# Antibody Fv variants against a clostridial RinA family phage transcriptional regulator

The target is a RinA family phage transcriptional regulator from Clostridia.

Target sequence: MRLEPGWAVKTLEHYLYNYYDEIRKLHNIKKNIIEASPSQFQEAGGGGINHMSNPTELKGIKLASNKDIIEKEKWLKVVKDVIKNAEIHDKLSGTKYFMLINKKYFDELCEDQICEELHIERATYYVWKREILMMGINLATAIGLIKYDDFLKKSKTDKIKAG

Starting Fv, numbered sequentially along each chain: VH: EVKLVESGPELKKPGETVKISCKASGFTLTDYFMNWVKQAPGKGLKWMGWINPIYSVTTYADDFKGRFAFSLETSASTAYLQINNLKNEDTATYFCARSESPGFGMDYWGQGTTLTVSS VL: DIVMTQAPATLSVTPGDRVSLSCRASQSINHFLYWYQQKSHESPRLLLKYASILESGIPSRFSGSGSGSDFTLTINSVEPEDVGMYYCQNNYSSPSTFGGGTKLEIK

In silico complex, binder last:
Amino acid sequence: MRLEPGWAVKTLEHYLYNYYDEIRKLHNIKKNIIEASPSQFQEAGGGGINHMSNPTELKGIKLASNKDIIEKEKWLKVVKDVIKNAEIHDKLSGTKYFMLINKKYFDELCEDQICEELHIERATYYVWKREILMMGINLATAIGLIKYDDFLKKSKTDKIKAG
Amino acid sequence: EVKLVESGPELKKPGETVKISCKASGFTLTDYFMNWVKQAPGKGLKWMGWINPIYSVTTYADDFKGRFAFSLETSASTAYLQINNLKNEDTATYFCARSESPGFGMDYWGQGTTLTVSS
Amino acid sequence: DIVMTQAPATLSVTPGDRVSLSCRASQSINHFLYWYQQKSHESPRLLLKYASILESGIPSRFSGSGSGSDFTLTINSVEPEDVGMYYCQNNYSSPSTFGGGTKLEIK
């Protein structure tokens, strides 16, 4: 039984599996927007052009207002914070969440191999995986990637399945 | 502007204690991990560990468990490295460096604090 | 602990040369490798993230490649200001570990 919207778990796992690639894609997108203007746009900093916006400042506004870039940045921040919280949790509780993330999502090992390498039982693997994913769902909710209405739809779906 | 400014050089005798400071500006200290890195004269870089400001959770590399303590003064945006019972082998430059997470690189470094321990 | 091995220990070059510095990990570290430059009497400076992504403000003559356990830093046309030590760093697992460094010097 899922405790959260299924699309959100899929999206979170997409960014976990593709963390390096998505960082690289975002870097290239930003680089292409900035480098689309030749260096002559940098001369707009002359004192007599108060009516014309600085081209670099306009590109910064375009980058900041691009919904696709903003959403991608937010999801990448969620994954970064999951990794951070996993390692902190491991130090506090003696778990291996950080290594589970590395082996499952970055190395893409199968469940049996992960359990063997971490010296954990299959039941423990699913508990830890759920805890890691819930860290991400909570973080994504806190920064507005998941709305209250999405949980309302999830709740109606879960009531039907549980019934 | 992100900056990390460490305290000045230290000259100490074996058995003494030193406390090196690392003052952060241009960013919120509680959003980052503060790392400490040792570089003995003519040697490479050796990671000592990190401290997270929000949770006061520390990690020390094996060679730095015991005599070494990381701490924070969040109100002053300052991280500290304390070394107790100094030994000649502690002679080194000590860097503070921030990272967003243990799995990420150290993007800003202090200028280093040179410590000399001699009789 | 993951051991990081850099080669060569010292690399003497002429300005304009294309050079490559090797970094090997004792086990796979995926893409969690970082390159640093340390000039004489300075603190390290981050050059490359995730093995291949250039840090902001770093000249484009620097590039990185590799994944898993074998990594390369390339300087496609060495300049005199590139003299210094180059370190790779594992950030895949704790403890984080540095390679022994490669000294780049001008003939």
């Amino acid at each position: 039984m899922r405790l959260e919207p299924g699309w959100a778990v899929k999206t979170l796992e997409h960014y976990l599996y593709n963390y390096y690639d998505e960082i690289r894609k975002l870097h290239n997108i930003k680089k292409n927007i900035i480098e689309a203007s030749p260096s002559q746009f940098q001369e707009a900093g002359g004192g007599g052009i108060n009516h014309m916006s600085n081209p670099t400042e306009l590109k910064g506004i375009k980058l900041a207002s691009n919904k696709d870039i903003i959403e991608k940045e937010k999801w990448l921040k969620v994954v970064k914070d999951v990794i951070k919280n996993a390692e902190i949790h491991d130090k506090l509780s003696g778990t291996k969440y950080f290594m589970l993330i590395n082996k499952k999502y970055f190395d893409e090992l199968c469940e049996d191999q992960i359990c063997e390498e971490l010296h954990i039982e299959r039941a423990t693997y699913y508990v830890w995986k759920r805890e890691i994913l819930m860290m991400g769902i909570n973080l994504a909710t806190a920064i507005g990637l998941i709305k209250y209405d999405d949980f309302l739809k999830k709740s109606k779906t879960d009531k039907i399945k549980a019934g | 502007e992100v900056k990390l400014v460490e305290s000045g050089p230290e000259l100490k005798k074996p058995g003494e204690t030193v406390k090196i400071s690392c003052k952060a500006s241009g960013f919120t200290l509680t959003d980052y991990f503060m790392n400490w890195v040792k570089q003995a004269p003519g040697k490479g870089l050796k990671w000592m560990g990190w401290i997270n400001p929000i949770y006061s959770v520390t990690t020390y590399a094996d060679d730095f468990k015991g005599r070494f303590a990381f701490s924070l003064e969040t109100s002053a945006s300052t991280a500290y490295l304390q070394i107790n019972n100094l030994k000649n082998e502690d002679t080194a430059t000590y860097f503070c460096a921030r990272s967003e997470s243990p799995g990420f690189g150290m993007d800003y470094w202090g200028q280093g604090t040179t410590l000399t321990v001699s009789s | 602990d993951i051991v990081m091995t850099q080669a060569p220990a010292t690399l003497s070059v002429t300005p304009g040369d294309r050079v490559s510095l090797s970094c090997r990990a004792s086990q796979s570290i995926n893409h969690f490798l970082y390159w640093y430059q340390q000039k004489s009497h300075e603190s390290p400076r981050l050059l490359l993230k995730y093995a291949s992504i250039l840090e902001s403000g770093i000249p484009s003559r620097f590039s990185g490649s590799g994944s898993g356990s074998d990594f390369t830093l390339t300087i496609n046309s060495v300049e005199p200001e590139d003299v210094g030590m180059y370190y790779c760093q594992n950030n895949y697992s704790s403890p984080s570990t540095f390679g022994g460094g490669t000294k780049l010097e001008i003939k």

All structures and outcomes described here come from computation, and none has been measured in the laboratory.

## VH CDR1 and the VL loops

The first variant carries VH p.Phe33Ser, in CDR1. Phe33 has no assignable contacts, because the starting Fv cannot be placed reliably on the target. Predicted affinity is lower with serine. The placement remains uncertain, so there is no structural explanation.

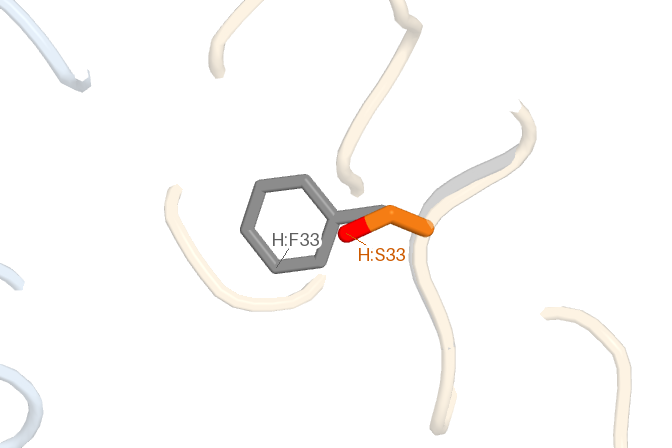
VH p.Phe33Ser, with the parent overlaid on the variant's pose, showing the old side chain in gray and the new one in orange; target residues, blue in these close-ups, are too distant to appear. Only one of the repeated predictions is pictured each time, with dashes for its possible hydrogen bonds; the description keeps to bonds found in a majority of the models.

VL p.His31Val exchanges a polar CDR1 ring, whose partners are likewise unknown, for a branched aliphatic group. The mutation is expected to hurt, and no dependable binding mode emerges.

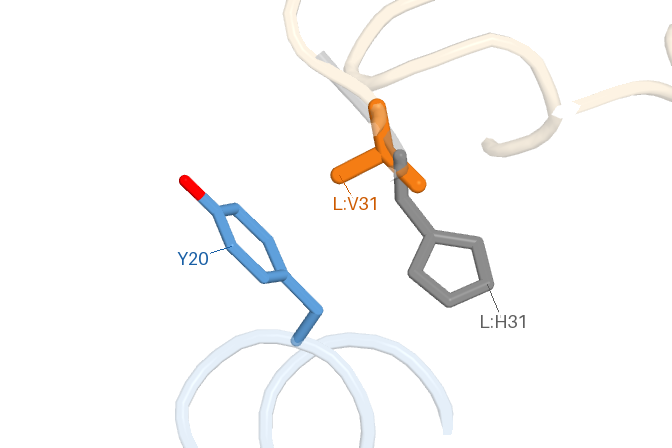
VL p.His31Val with target Tyr20.

VL p.Asn30Gly + p.Tyr50His removes an amide from CDR1 and shrinks an aromatic ring in CDR2, neither with established contacts. The pair gives a lower predicted affinity. The complex is still undefined, and the two effects cannot be separated.

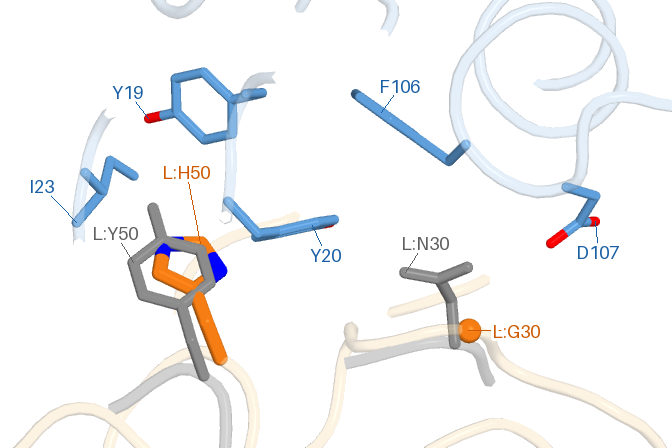
VL p.Asn30Gly + p.Tyr50His with target Tyr19, Tyr20, Ile23, Phe106 and Asp107.

In VL CDR2, p.Ile53Tyr puts a large aromatic group in place of an isoleucine with no known partner. This is also expected to hurt, for reasons the unsettled model cannot show.

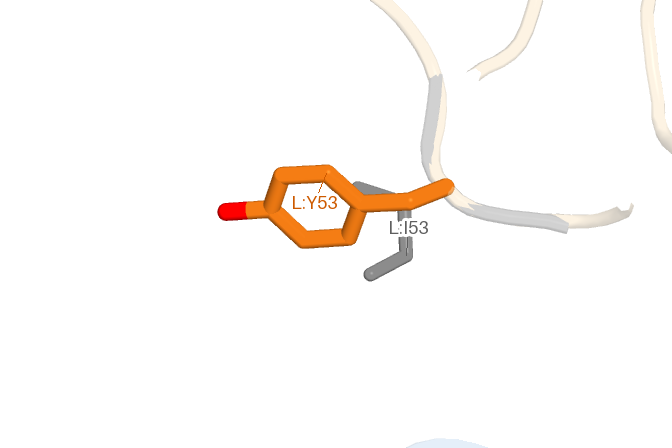
VL p.Ile53Tyr, with the parent overlaid on the variant's pose and no target residue near enough to draw.

VL p.Tyr92Glu introduces a negative charge into CDR3, where the tyrosine's contacts are undetermined. Predicted affinity falls, and the Fv again lacks a trustworthy position.

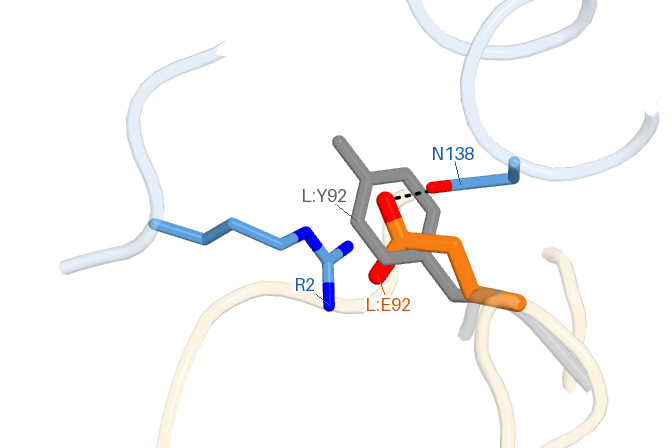
VL p.Tyr92Glu, with the parent overlaid on the variant's pose, near target Arg2 and Asn138.

VH p.Phe33Met replaces the CDR1 phenylalanine, still without defined partners, with a flexible nonpolar chain. The mutation is expected to help, and this variant becomes the parent sequence. The Fv now adopts a well-defined pose, with Met33 against target Lys84. Methionine may mould to the lysine's hydrocarbon stem better than a rigid ring does, while supplying nonpolar surface that serine lacks.

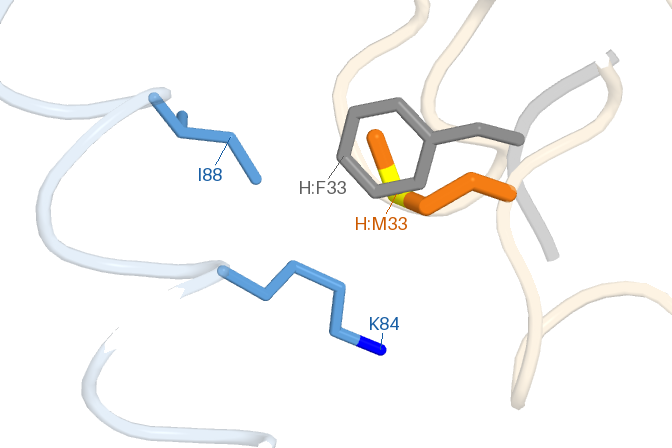
VH p.Phe33Met with target Lys84 and Ile88.

## Loops facing target Lys84, Ile88, Tyr20 and Asp107

The next variant is VH p.Tyr55Val + p.Pro102Ala. In the parent sequence, Tyr55 of CDR2 rests on target Ile88, and Pro102 of CDR3 lies against target Lys84 and Glu87. Predicted affinity is much lower, and the defined pose disappears. Both replacements offer less surface to this helix, and alanine may also loosen CDR3, but either mutation could be responsible.

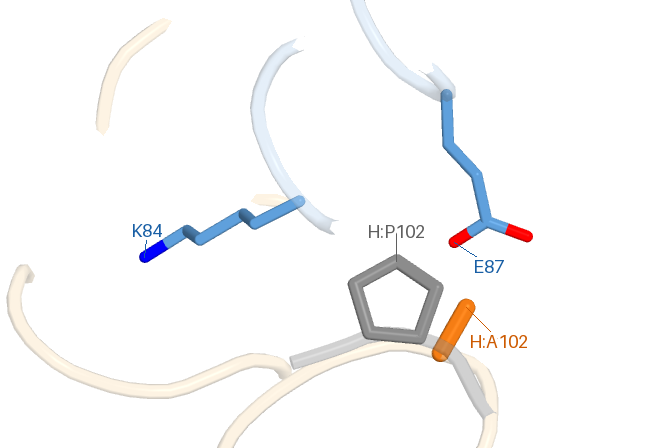
VH p.Pro102Ala with target Lys84 and Glu87.

VH p.Asp31Val + VL p.His31Phe makes both CDR1 loops more hydrophobic. VH Asp31 hydrogen-bonds through its backbone to target Lys84, while VL His31 leans on target Tyr20. The combination is expected to hurt considerably, and the Fv can no longer be positioned with confidence. Valine keeps the backbone groups, but losing an acid beside a lysine-rich helix may be costly. The phenylalanine's share is unknown.

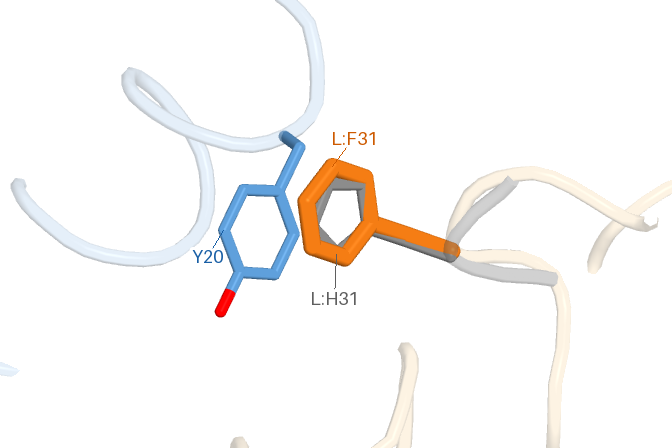
VL p.His31Phe, overlaid on the parent's pose, with target Tyr20.

VL p.Asn30Asp + p.Tyr92Leu alters two residues that hydrogen-bond to target Asp107. Asn30 also bonds to the backbone of target Phe106, and Tyr92 meets target Asn102 through packing and a backbone hydrogen bond. Predicted affinity drops sharply, leaving no reliable interface. Neither new side chain would normally donate a hydrogen bond, and Asp30 could repel target Asp107, although neither mutation is tested alone.

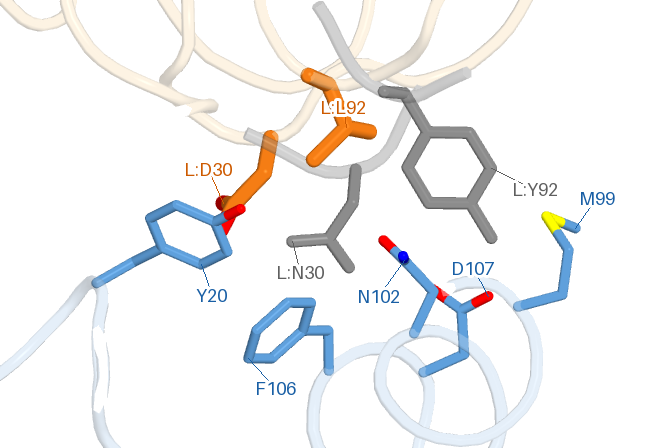
VL p.Asn30Asp + p.Tyr92Leu with target Tyr20, Met99, Asn102, Phe106 and Asp107.

VH p.Asn52Tyr enlarges a CDR2 residue that sits against target Ile88. The result is a much lower predicted affinity and an indeterminate pose. The space beside this helix probably suits a compact amide and cannot accommodate the ring.

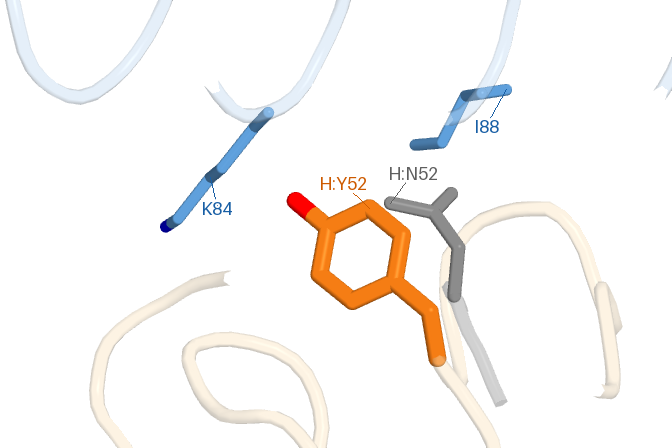
VH p.Asn52Tyr with target Lys84 and Ile88.

VL p.His31Val is now applied to the Met33 parent sequence, in which His31 contacts target Tyr20. It is expected to hurt severely, and the binding mode is lost. Valine is unfavorable in both backgrounds, and phenylalanine was part of an unfavorable pair, suggesting that purely nonpolar side chains suit this position poorly.

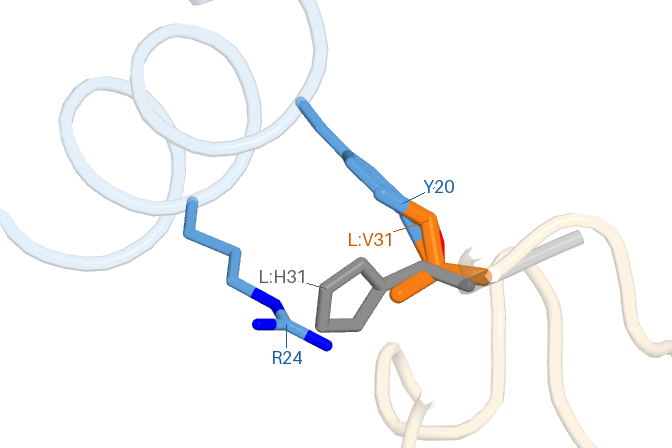
VL p.His31Val with target Tyr20 and Arg24.

VH p.Asn52Asp + VL p.Ser93Tyr changes the asparagine next to target Ile88 and a CDR3 serine that only grazes target Phe98. Predicted affinity is lower, and the new contacts cannot be assigned. Aspartate retains the size of asparagine but brings charge to a hydrophobic neighbor, while tyrosine may crowd its surroundings. Either could account for the loss.

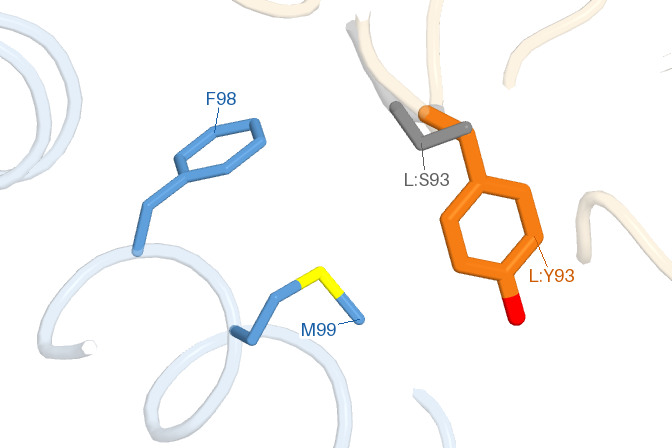
VL p.Ser93Tyr, overlaid on the parent's pose, with target Phe98 and Met99.

## VL CDR1 and the CDR3 loops near target Phe98 and Phe106

VL p.Phe32Gln substitutes a polar amide for a CDR1 ring that lies on target Phe106. Predicted affinity is much higher, and the variant is carried forward as the parent sequence. Gln32 contacts target Asn102 and forms a hydrogen bond with it, which phenylalanine's side chain cannot do.

The heavy chain's contacts shift too. VH Asp31 gains a salt bridge to target Lys77, and VH Asn52 gains hydrogen bonds to target Glu87 and the backbone of target Lys84. Meanwhile, VH Met33 and Ser101 lose their packing with target Lys84, and VH Val57 leaves target Leu92. The benefit may therefore come from a resettling of the whole Fv as much as from the local bond.

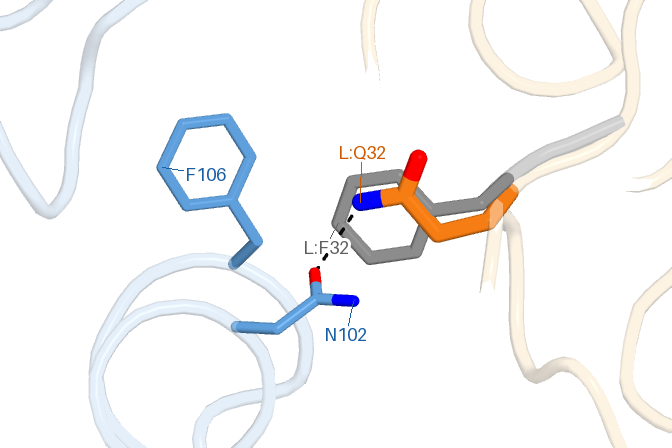
VL p.Phe32Gln, with the parent overlaid on the variant's pose, beside target Asn102 and Phe106.

VH p.Phe104Leu removes the CDR3 ring that nestles against target Tyr19 and Tyr20. This is expected to hurt greatly, and the model no longer settles on a pose. Because leucine is also hydrophobic, the loss suggests that these tyrosines need the broad, flat face of an aromatic partner.

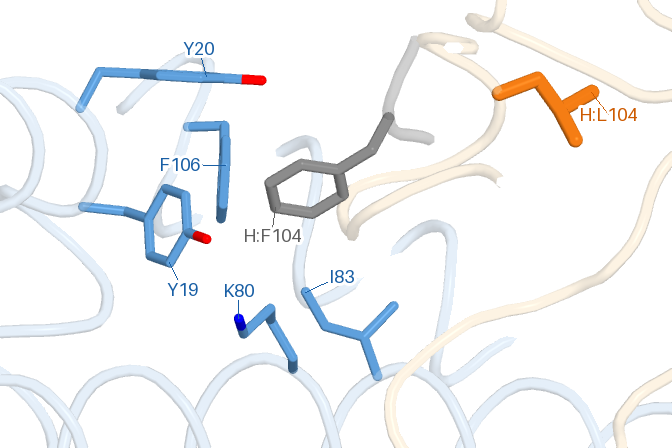
VH p.Phe104Leu, overlaid on the parent's pose, with target Tyr19, Tyr20, Lys80, Ile83 and Phe106.

VL p.His31Lys + p.Tyr92Asp introduces a charge of each sign. In the current parent sequence, His31 has no persistent target contact, whereas Tyr92 touches target Met99 and hydrogen-bonds to target Lys103. The pair is expected to help and gives the new parent sequence.

Lys31 makes only glancing contact with target Asp107, and Asp92 lies close to that same acid, a normally repulsive arrangement. Elsewhere, VL Tyr50 gains a hydrogen bond to target Asp107 and VH Phe104 reaches target Ile83, while VL Gln32 loses its bond to target Asn102. The local contacts do not explain the gain well. The indirect changes may outweigh the repulsion, but neither mutation can be credited individually.

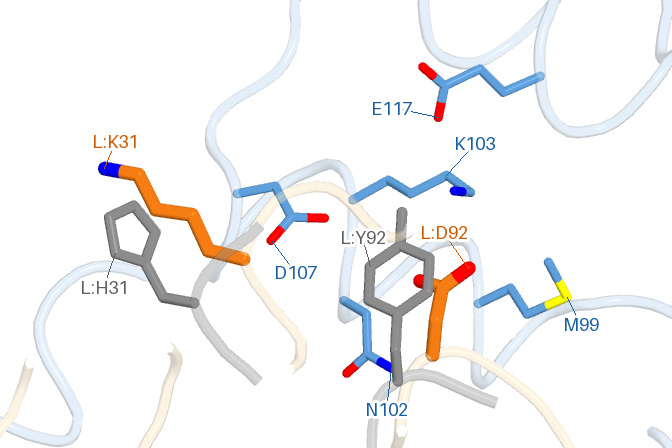
VL p.His31Lys + p.Tyr92Asp with target Met99, Asn102, Lys103, Asp107 and Glu117.

VH p.Gly103Ala adds a methyl group to a CDR3 residue that just brushes target Phe98. Predicted affinity is far lower, so the parent sequence is retained. Ala103 does press against target Phe98, showing that closer contact is not necessarily favorable. The methyl may crowd the site, or the loop between VH Pro102 and Phe104 may need a backbone conformation favored by glycine.

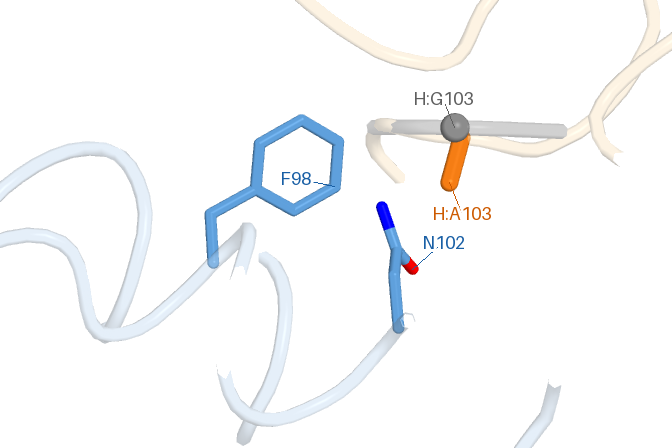
VH p.Gly103Ala with target Phe98 and Asn102.

## The complete interface

The best design carries VH p.Phe33Met and VL p.His31Lys + p.Phe32Gln + p.Tyr92Asp. Its interface is modelled with confidence, and its predicted affinity is much higher than that of the starting Fv.

Final Fv: VH: EVKLVESGPELKKPGETVKISCKASGFTLTDYMMNWVKQAPGKGLKWMGWINPIYSVTTYADDFKGRFAFSLETSASTAYLQINNLKNEDTATYFCARSESPGFGMDYWGQGTTLTVSS VL: DIVMTQAPATLSVTPGDRVSLSCRASQSINKQLYWYQQKSHESPRLLLKYASILESGIPSRFSGSGSGSDFTLTINSVEPEDVGMYYCQNNDSSPSTFGGGTKLEIK

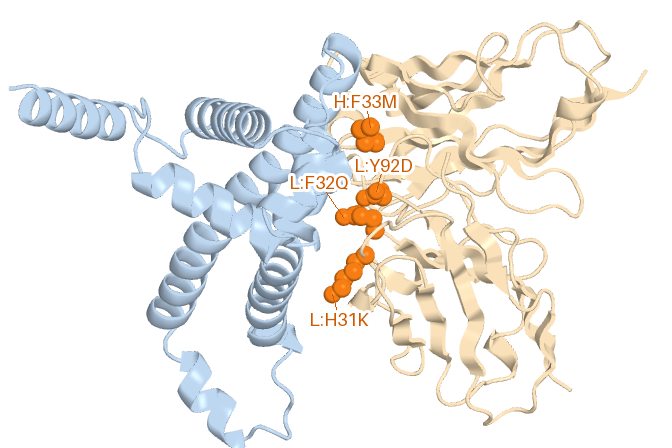
The final complex, with the target in pale blue, the Fv in pale orange and the side chains that differ from the start as orange spheres.

The predictions favor a binder that covers the target helix from Lys77 to Lys91 together with the neighboring aromatic residues. VH CDR3 supplies the core: Pro102 fits against target Ile83, Lys84, Glu87 and Phe98, Gly103 adds no bulk, and aromatic Phe104 meets target Tyr19, Tyr20, Ile83 and Phe106.

Along the helix, the modelled interface pairs an acid, VH Asp31, with target Lys77, and nonpolar VH Ile54 and Val57 with target Ile88. VH Trp50, Thr59 and the compact, neutral Asn52 hydrogen-bond to target Glu87. Target Asp107 is served by hydrogen-bond donors, VL Asn30 and Tyr50, while the hydroxyl of VL Tyr34 bonds to target Tyr20.

The predictions also favor methionine at VH 33, glutamine at VL 32, and Lys31 with Asp92 in VL as a pair. These residues make little direct contact in the final model and may act by setting how the Fv sits. Changes to avoid are a bulky ring at VH 52, even a methyl at VH 103, leucine in place of the ring at VH 104, and valine at VL 31. Shrinking VH Pro102, removing the acid at VH 31 and giving up the donor at VL 30 also look unfavorable, though that evidence comes only from combined mutations.